A three-helix minibinder against a MarR family regulator

The starting design is a 65-residue minibinder that rests its first and third helices against a MarR family transcriptional regulator from Betaproteobacteria. All structures and outcomes described here, including any effect on binding, are computed predictions and not laboratory measurements.

Target sequence: MPSSRKSPALGCLAGHVGFHLRLAQLAVFERFESRLGEIDVSPAIFSVLEVLHQNDGITQSTLAATVSLDRSSVVPLLDKLAKRGLVERRASTTDRRHNHLHLTDAGRELLAEATRRASEHEKEVCKPFTIAEKKLLLDLLGRFRKPRT

Starting binder sequence: SLEKFVKKMVDEFVKALVVMGKTVEEAEKIAEKALEQVKKEAGDEELSEEDLDDFFWNVGLEIAN

The two are predicted to dock like this:
């Protein structure tokens, strides 16, 4: 049974960027889930915690826009994080119309551990690349999202 | 239009509450109460769409709990 089978031909998929991006994403996310899933941190949770760490006291609408999630997705996520004691909503005594979002001490501790694991994951994922190659890859991937002018 | 913005805002709020465990009927009643309270507290003040959205969500989530 060994070595006698050939890999199936990919045809035009071999040159399709989208096909290769999907395969790369699946490989990278598998390792991310292995490292951060144990502490119940998804990519969405990690993004929310990091944005709140960098931008203490922002509103829910600002957070949703920053992480590119709609309110129907981000609000249940924030509710789960609040129930876990990781995030607080605080109202101003002078402006009840806006609740401001803050990390708790437990939220900062979880983010610190998640950051350590994400750094290990990033090193492992990027092991096949030189520093220059990683920089080029990030630039090329970024071009999909930005308009030319 | 403001009317379309409010409809979308309420629809998203109902979806969020259903994800969080409310029935559609419960979420709709909470949304109705929240909208009434926001209108009452704002009075004749013109709110931007962003401020209206934030205020509605804050009030609605308080009512849900």
């Amino acid at each position: 049974m060994p070595s006698s089978r050939k890999s199936p031909a990919l045809g035009c998929l071999a040159g399709h960027v989208g096909f290769h991006l999907r395969l790369a994403q699946l490989a990278v996310f598998e390792r991310f889930e292995s490292r951060l899933g144990e502490i119940d941190v998804s990519p969405a949770i990690f993004s929310v915690l990091e944005v709140l760490h960098q931008n203490d006291g922002i509103t829910q609408s600002t957070l949703a826009a920053t992480v590119s999630l709609d309110r129907s997705s981000v609000v249940p996520l924030l509710d789960k994080l609040a129930k876990r004691g990781l995030v607080e909503r605080r109202a101003s005594t002078t402006d009840r119309r806006h609740n401001h979002l803050h990390l708790t001490d437990a939220g900062r501790e979880l983010l610190a551990e998640a950051t350590r694991r994400a750094s290990e994951h990033e090193k492992e994922v990027c092991k096949p690349f030189t520093i220059a190659e990683k920089k080029l890859l990030l630039d090329l991937l970024g071009r999909f999202r930005k308009p030319r002018t | 239009s403001l009317e379309k913005f409010v409809k979308k805002m309420v629809d998203e709020f109902v979806k969020a509450l259903v994800v969080m465990g409310k029935t559609v009927e419960e979420a709709e009643k909470i949304a109705e109460k929240a909208l009434e309270q926001v209108k009452k507290e704002a009075g004749d003040e013109e709110l931007s769409e962003e401020d209206l959205d934030d205020f509605f969500w804050n009030v609605g989530l308080e009512i849900a709990n």

On the binder's first helix, Lys15, Ala16, Val19 and Met20 cover a helical stretch of the target at Ser72, Pro76 and Asp79. On its third, Trp57 and Leu61 lie against target Val75, Asp53 and Asp54 form salt bridges with target Arg71, and Phe55 and Asn58 hold the target loop running from Arg96 to Asn99. Mutations are always in the binder, and each variant is compared with the baseline, the best design so far.

Val19→Lys/Met20→Glu/Phe55→Trp ranks far worse, with no reliable pose. Binder Val19 and Met20 both cover target Pro76, and Met20 also touches Asp79. Placing charges on a proline ring, one of them near an aspartate, is a plausible cause, though the three mutations cannot be separated here.

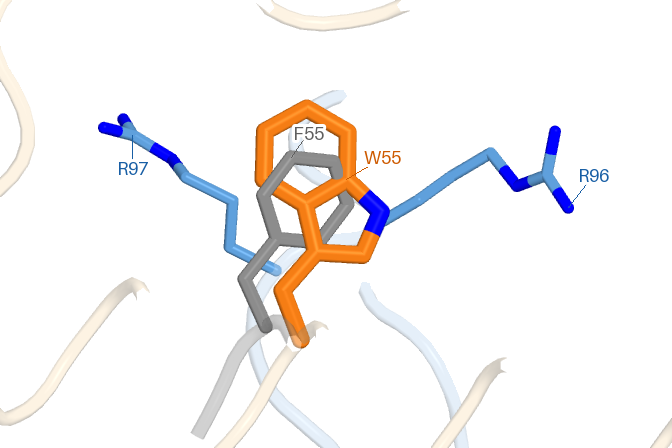
Phe55→Trp beside target Arg96 and Arg97, with the old side chain gray, the new one orange and target residues blue. In every panel, a dashed line is a polar contact in that particular model; the discussion ignores those that don't recur across predictions.

Ala16→Tyr/Asp53→Glu/Asn58→Asp also ranks far worse and cannot be placed with confidence. Tyrosine may be too large for the spot where alanine meets target Ser72 and Pro76. Aspartate also lacks the amide hydrogens that binder Asn58 can donate to the backbone of target Arg97.

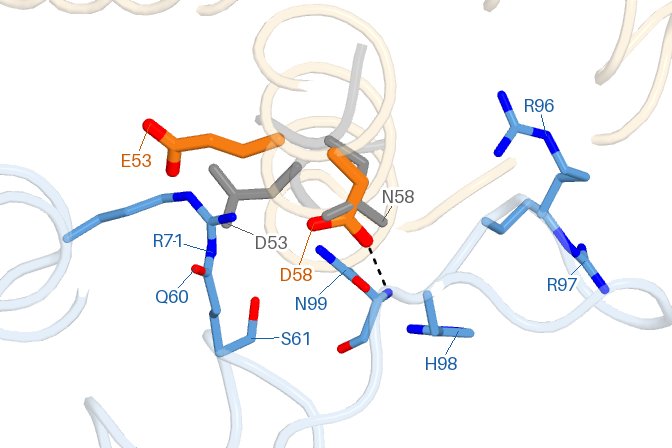
Asn58→Asp and Asp53→Glu with target Arg71 and the Arg96 to Asn99 loop.

With Gln37→Asn/Ala42→Lys/Glu62→Ala the ranking falls sharply and the pose becomes uncertain. Binder Ala42, on the second helix, only grazes target Arg97, and the other two make no lasting target contact. Lysine might repel that arginine, but the contacts explain little.

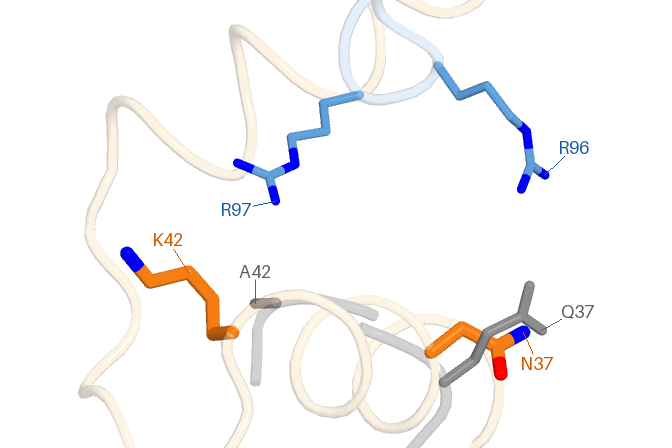
Gln37→Asn and Ala42→Lys, laid onto the baseline pose, with target Arg96 and Arg97.

Ala16→Asn/Trp57→Ile ranks much worse, again without a dependable pose. It puts a polar amide against target Pro76 and removes the indole lying on target Arg71 and Val75. Both replacements of binder Ala16 are larger, which suggests limited room, although neither is tested alone.

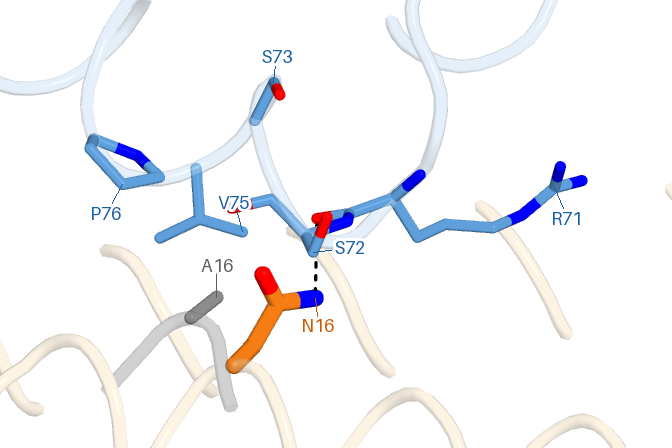
Ala16→Asn among target Arg71, Ser72, Val75 and Pro76.

Leu47→Ile/Phe55→Trp/Asn58→Lys ranks better and becomes the baseline. Binder Ile47, in the loop before the third helix, now leans on target Arg97, and Trp55 keeps the packing and backbone hydrogen bond that phenylalanine makes with that residue. Lys58 gives up the asparagine's hydrogen bonds, reaches the backbone of target Arg96 instead, and lies along the loop through Asn99. Binder Asp51 trades a hydrogen bond to target His98 for a salt bridge with Arg97. Broader coverage of the loop may explain the gain. Trp55 is evidently tolerated, which points to positions 19 and 20 in the first variant.

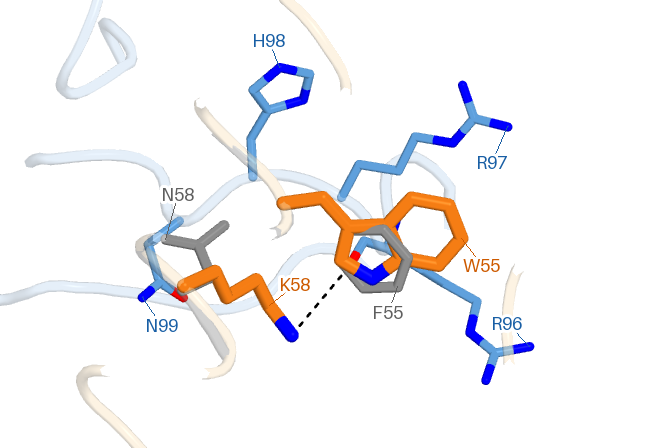
Asn58→Lys and Phe55→Trp along target Arg96, Arg97, His98 and Asn99.

Lys22→Gly ranks worse. Neither residue has a steady target contact from this loop after the first helix. Binder Ala16 leaves target Ser72 while Glu12 gains a hydrogen bond to its backbone, so a more flexible loop may let the helix shift.

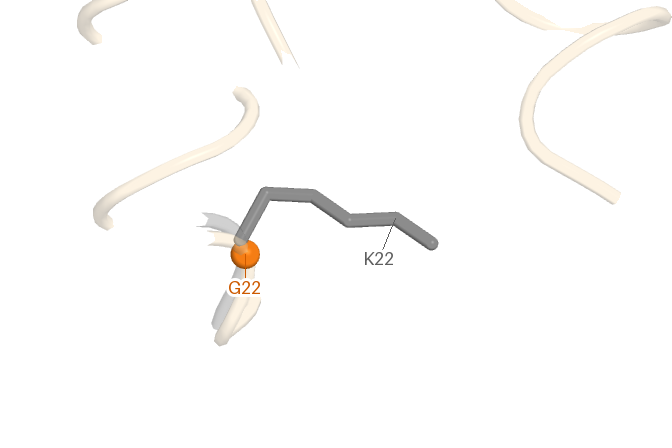
Lys22→Gly, with no target residue close enough to be drawn.

Asp51→Glu leaves the ranking essentially unchanged and is not kept. Both acids touch target Arg97 and form a salt bridge with it, so the long, flexible arginine seems to accommodate either length.

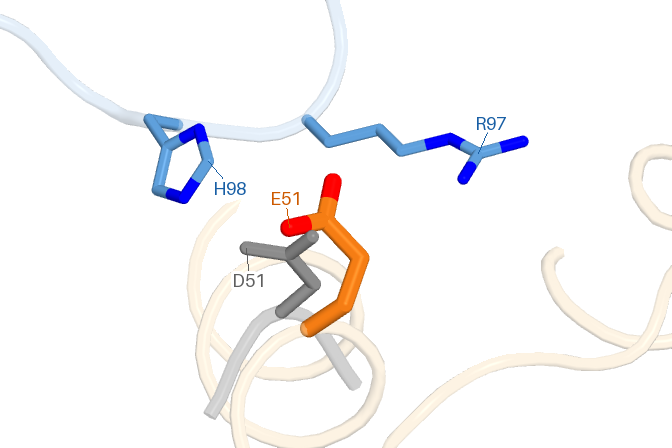
Asp51→Glu next to target Arg97 and His98.

Trp57→Val/Leu61→Tyr ranks better, and both mutations are carried forward. Valine only brushes target Gln60 and Val75, surrendering much of the tryptophan's packing. Tyrosine reaches beyond leucine's site on Val75 to target Asp79 and Arg89, packing on and hydrogen bonding to both, as suits a hydroxyl that can donate and accept. Binder Ala16 now meets target Val75, while Asp54 loses its salt bridge with target Arg71 and gains a bond to the Ser61 backbone. The smaller residue at 57 may let the helices settle differently, but the credit belongs to the pair.

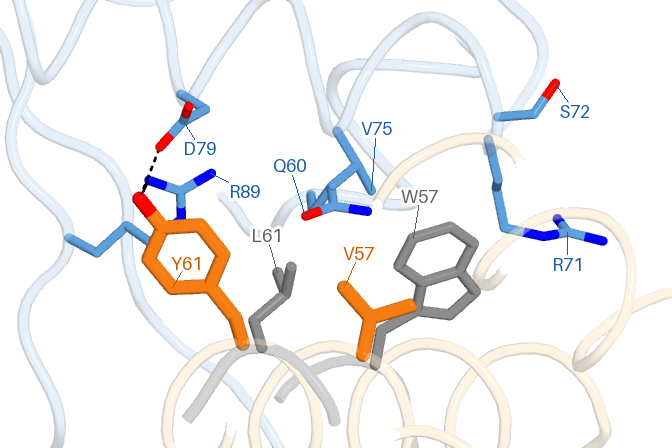
Leu61→Tyr and Trp57→Val with target Gln60, Val75, Asp79 and Arg89.

Asp54→Gly alone ranks far worse, and no convincing pose remains. The aspartate hydrogen bonds to the side chain and backbone of target Ser61 and to His98, tying two parts of the site together. Glycine removes this apparent anchor and may also loosen the binder's third helix.

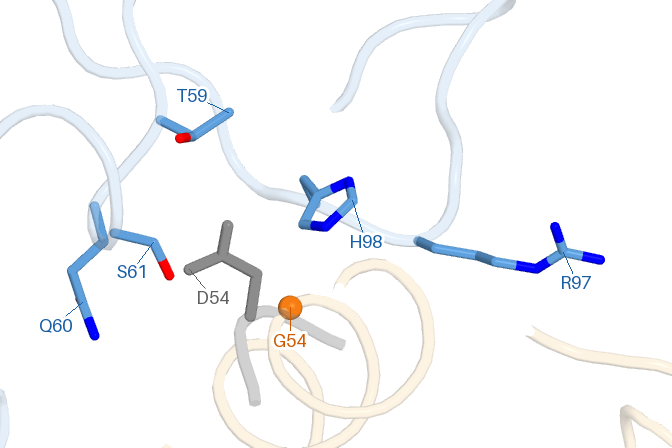
Asp54→Gly facing target Thr59, Ser61 and His98.

Asp53→Trp/Tyr61→Asp ranks worse. Tryptophan spreads over target Gln60, Ser61, Arg71 and Val74 but forfeits the salt bridge with Arg71. Binder Asp61 pairs with target Arg89, yet loses the ring's packing and the bond to target Asp79. The added nonpolar contact apparently does not repay these losses.

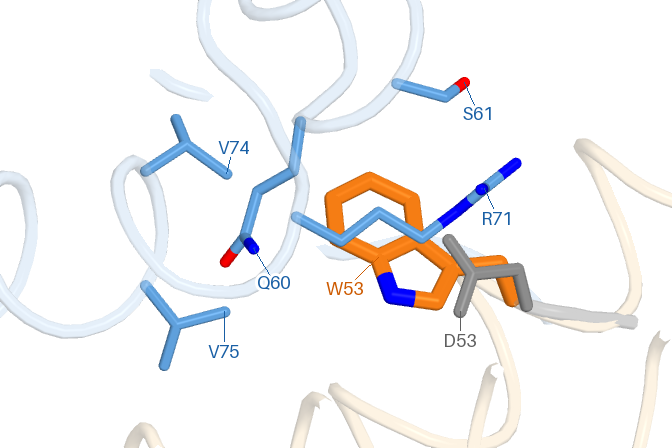
Asp53→Trp against target Gln60, Ser61, Arg71 and Val74.

Ile47→Tyr ranks better and gives a new baseline. In these poses both side chains only skim target Arg97, so local contacts do not account for the gain. The differences appear on the binder's first helix, where Met9 packs on target Arg71 and Glu12 bonds to its backbone, despite nearing the like charge of target Asp70. The effect may be indirect, through the binder's own packing.

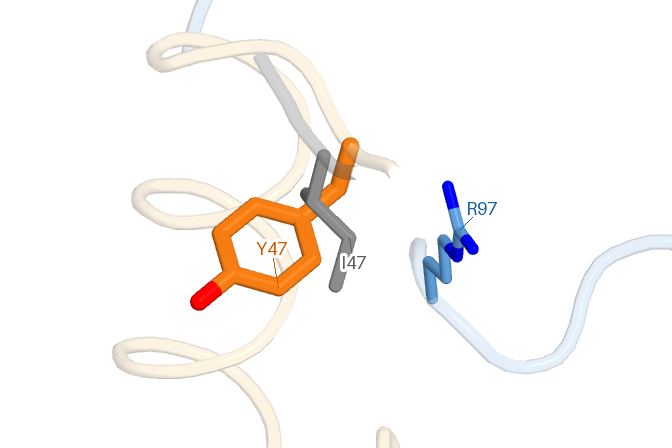
Ile47→Tyr near target Arg97.

For Glu46→Gln/Asp51→Gln/Trp55→Tyr the ranking is far worse and the pose is unresolved. All three positions engage target Arg97: binder Glu46 through a backbone hydrogen bond, Asp51 through a salt bridge, and Trp55 through packing and its backbone. Since glutamate serves at 51, removing negative charge beside this basic loop is a likely contributor.

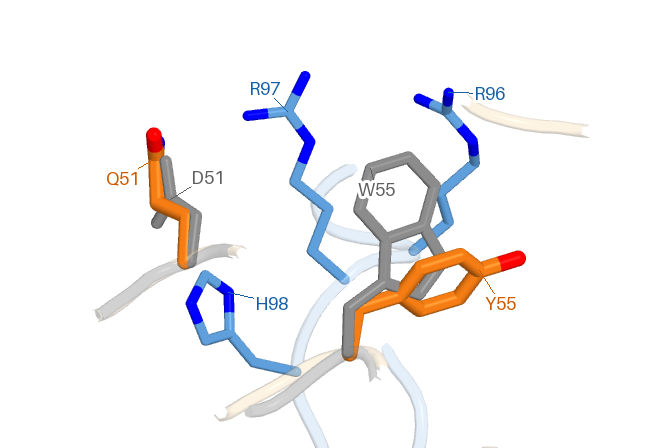
Trp55→Tyr and Asp51→Gln, laid onto the baseline pose, with target Arg96, Arg97 and His98.

Tyr47→Leu/Lys58→Asn/Tyr61→Glu ranks far worse. Leucine remains at the fringe of target Arg97. Asparagine recovers its original hydrogen bonds but drops the one to target Arg96, and binder Glu41, Glu45 and Glu46 lose links to the same loop. Glu61, like aspartate before it, pairs with target Arg89 and abandons Asp79, suggesting that an acid suits only half of this charged pair.

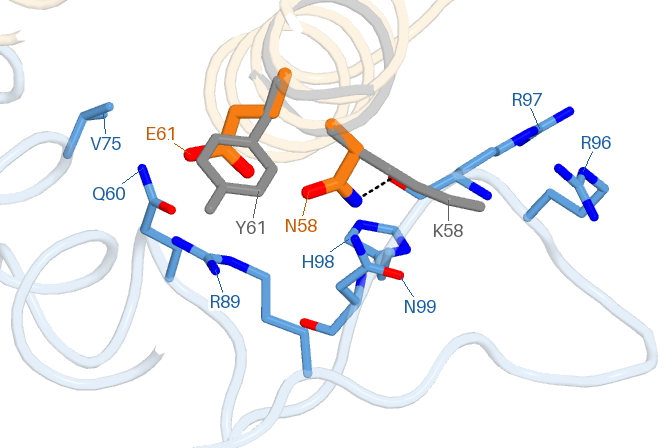
Lys58→Asn and Tyr61→Glu with target Arg89 and the Arg96 to Asn99 loop.

Glu12→Tyr/Asp54→Thr ranks much worse and yields no trustworthy pose. Binder Glu12, although close to target Asp70, has a salt bridge with Arg71 that tyrosine cannot make. Threonine is uncharged and probably cannot reproduce the aspartate's bonds to target Thr59, Ser61 and His98.

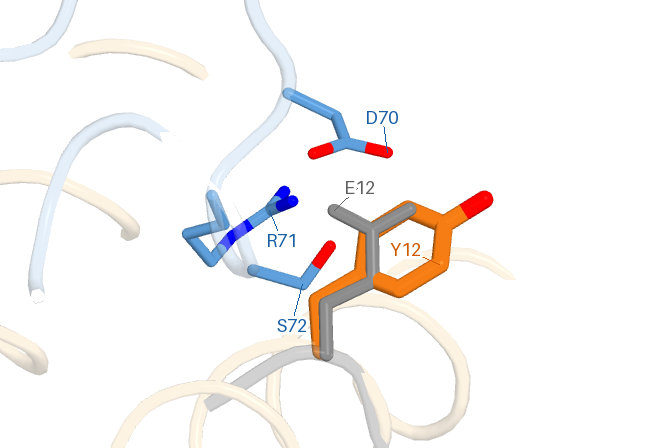
Glu12→Tyr, laid onto the baseline pose, with target Asp70, Arg71 and Ser72.

Met20→Arg/Tyr47→Trp/Tyr61→His drops far below the baseline, with its placement in doubt. Arginine brings charge to target Pro76, histidine may be too short to link target Asp79 and Arg89, and tryptophan enlarges a residue with little target contact. Any of these could contribute.

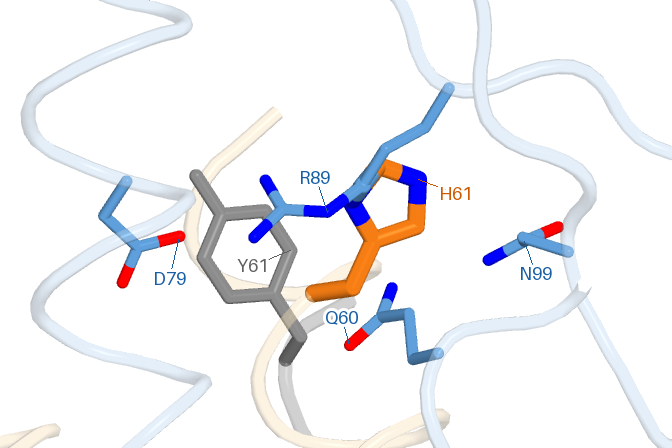
Tyr61→His near target Gln60, Asp79, Arg89 and Asn99.

Asp54→Thr/Trp55→Gln/Lys58→His likewise ranks far worse and lacks a credible pose. It removes the aspartate's network, the ring against target Arg96 and Arg97, and the lysine's reach to the Arg96 backbone. Given the glycine result, losing binder Asp54 could be enough.

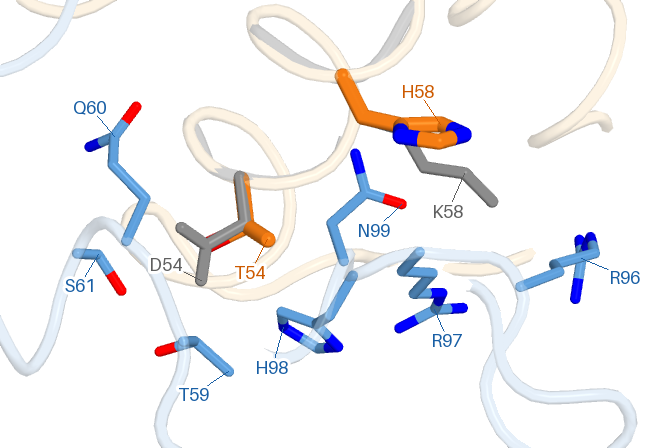
Asp54→Thr and Lys58→His, laid onto the baseline pose, with target Thr59, Ser61, Arg96 and His98.

The best design overall carries Leu47→Tyr/Phe55→Trp/Trp57→Val/Asn58→Lys/Leu61→Tyr. It ranks far better than the start, and its predicted interface is confident.

Final binder sequence: SLEKFVKKMVDEFVKALVVMGKTVEEAEKIAEKALEQVKKEAGDEEYSEEDLDDWFVKVGYEIAN

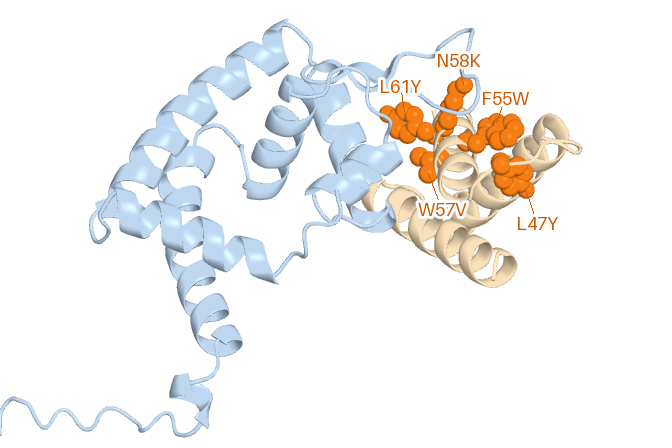
The final complex, with the target pale blue, the binder pale orange and side chains that differ from the start as orange spheres.

For this target, the predictions favor an aspartate at binder position 54 to link target Thr59, Ser61 and His98. At the target's basic loop they favor acids at 45 and 51, a large aromatic at 55 and a long lysine at 58, with tyrosine at 47 helping for unclear reasons. Target Arg71 is met by acids at 12 and 53, and the Asp79 and Arg89 pair by tyrosine at 61, alongside a compact valine at 57. Over target Val75 and Pro76, the favored surface is nonpolar: Phe13, a small Ala16, Val19 and Met20. The predictions argue against glycine at 22 or 54 and, less firmly because these mutations come in groups, against bulk at 16, charge at 19 or 20, an acid at 61 and neutralizing the acids that face the target's arginines.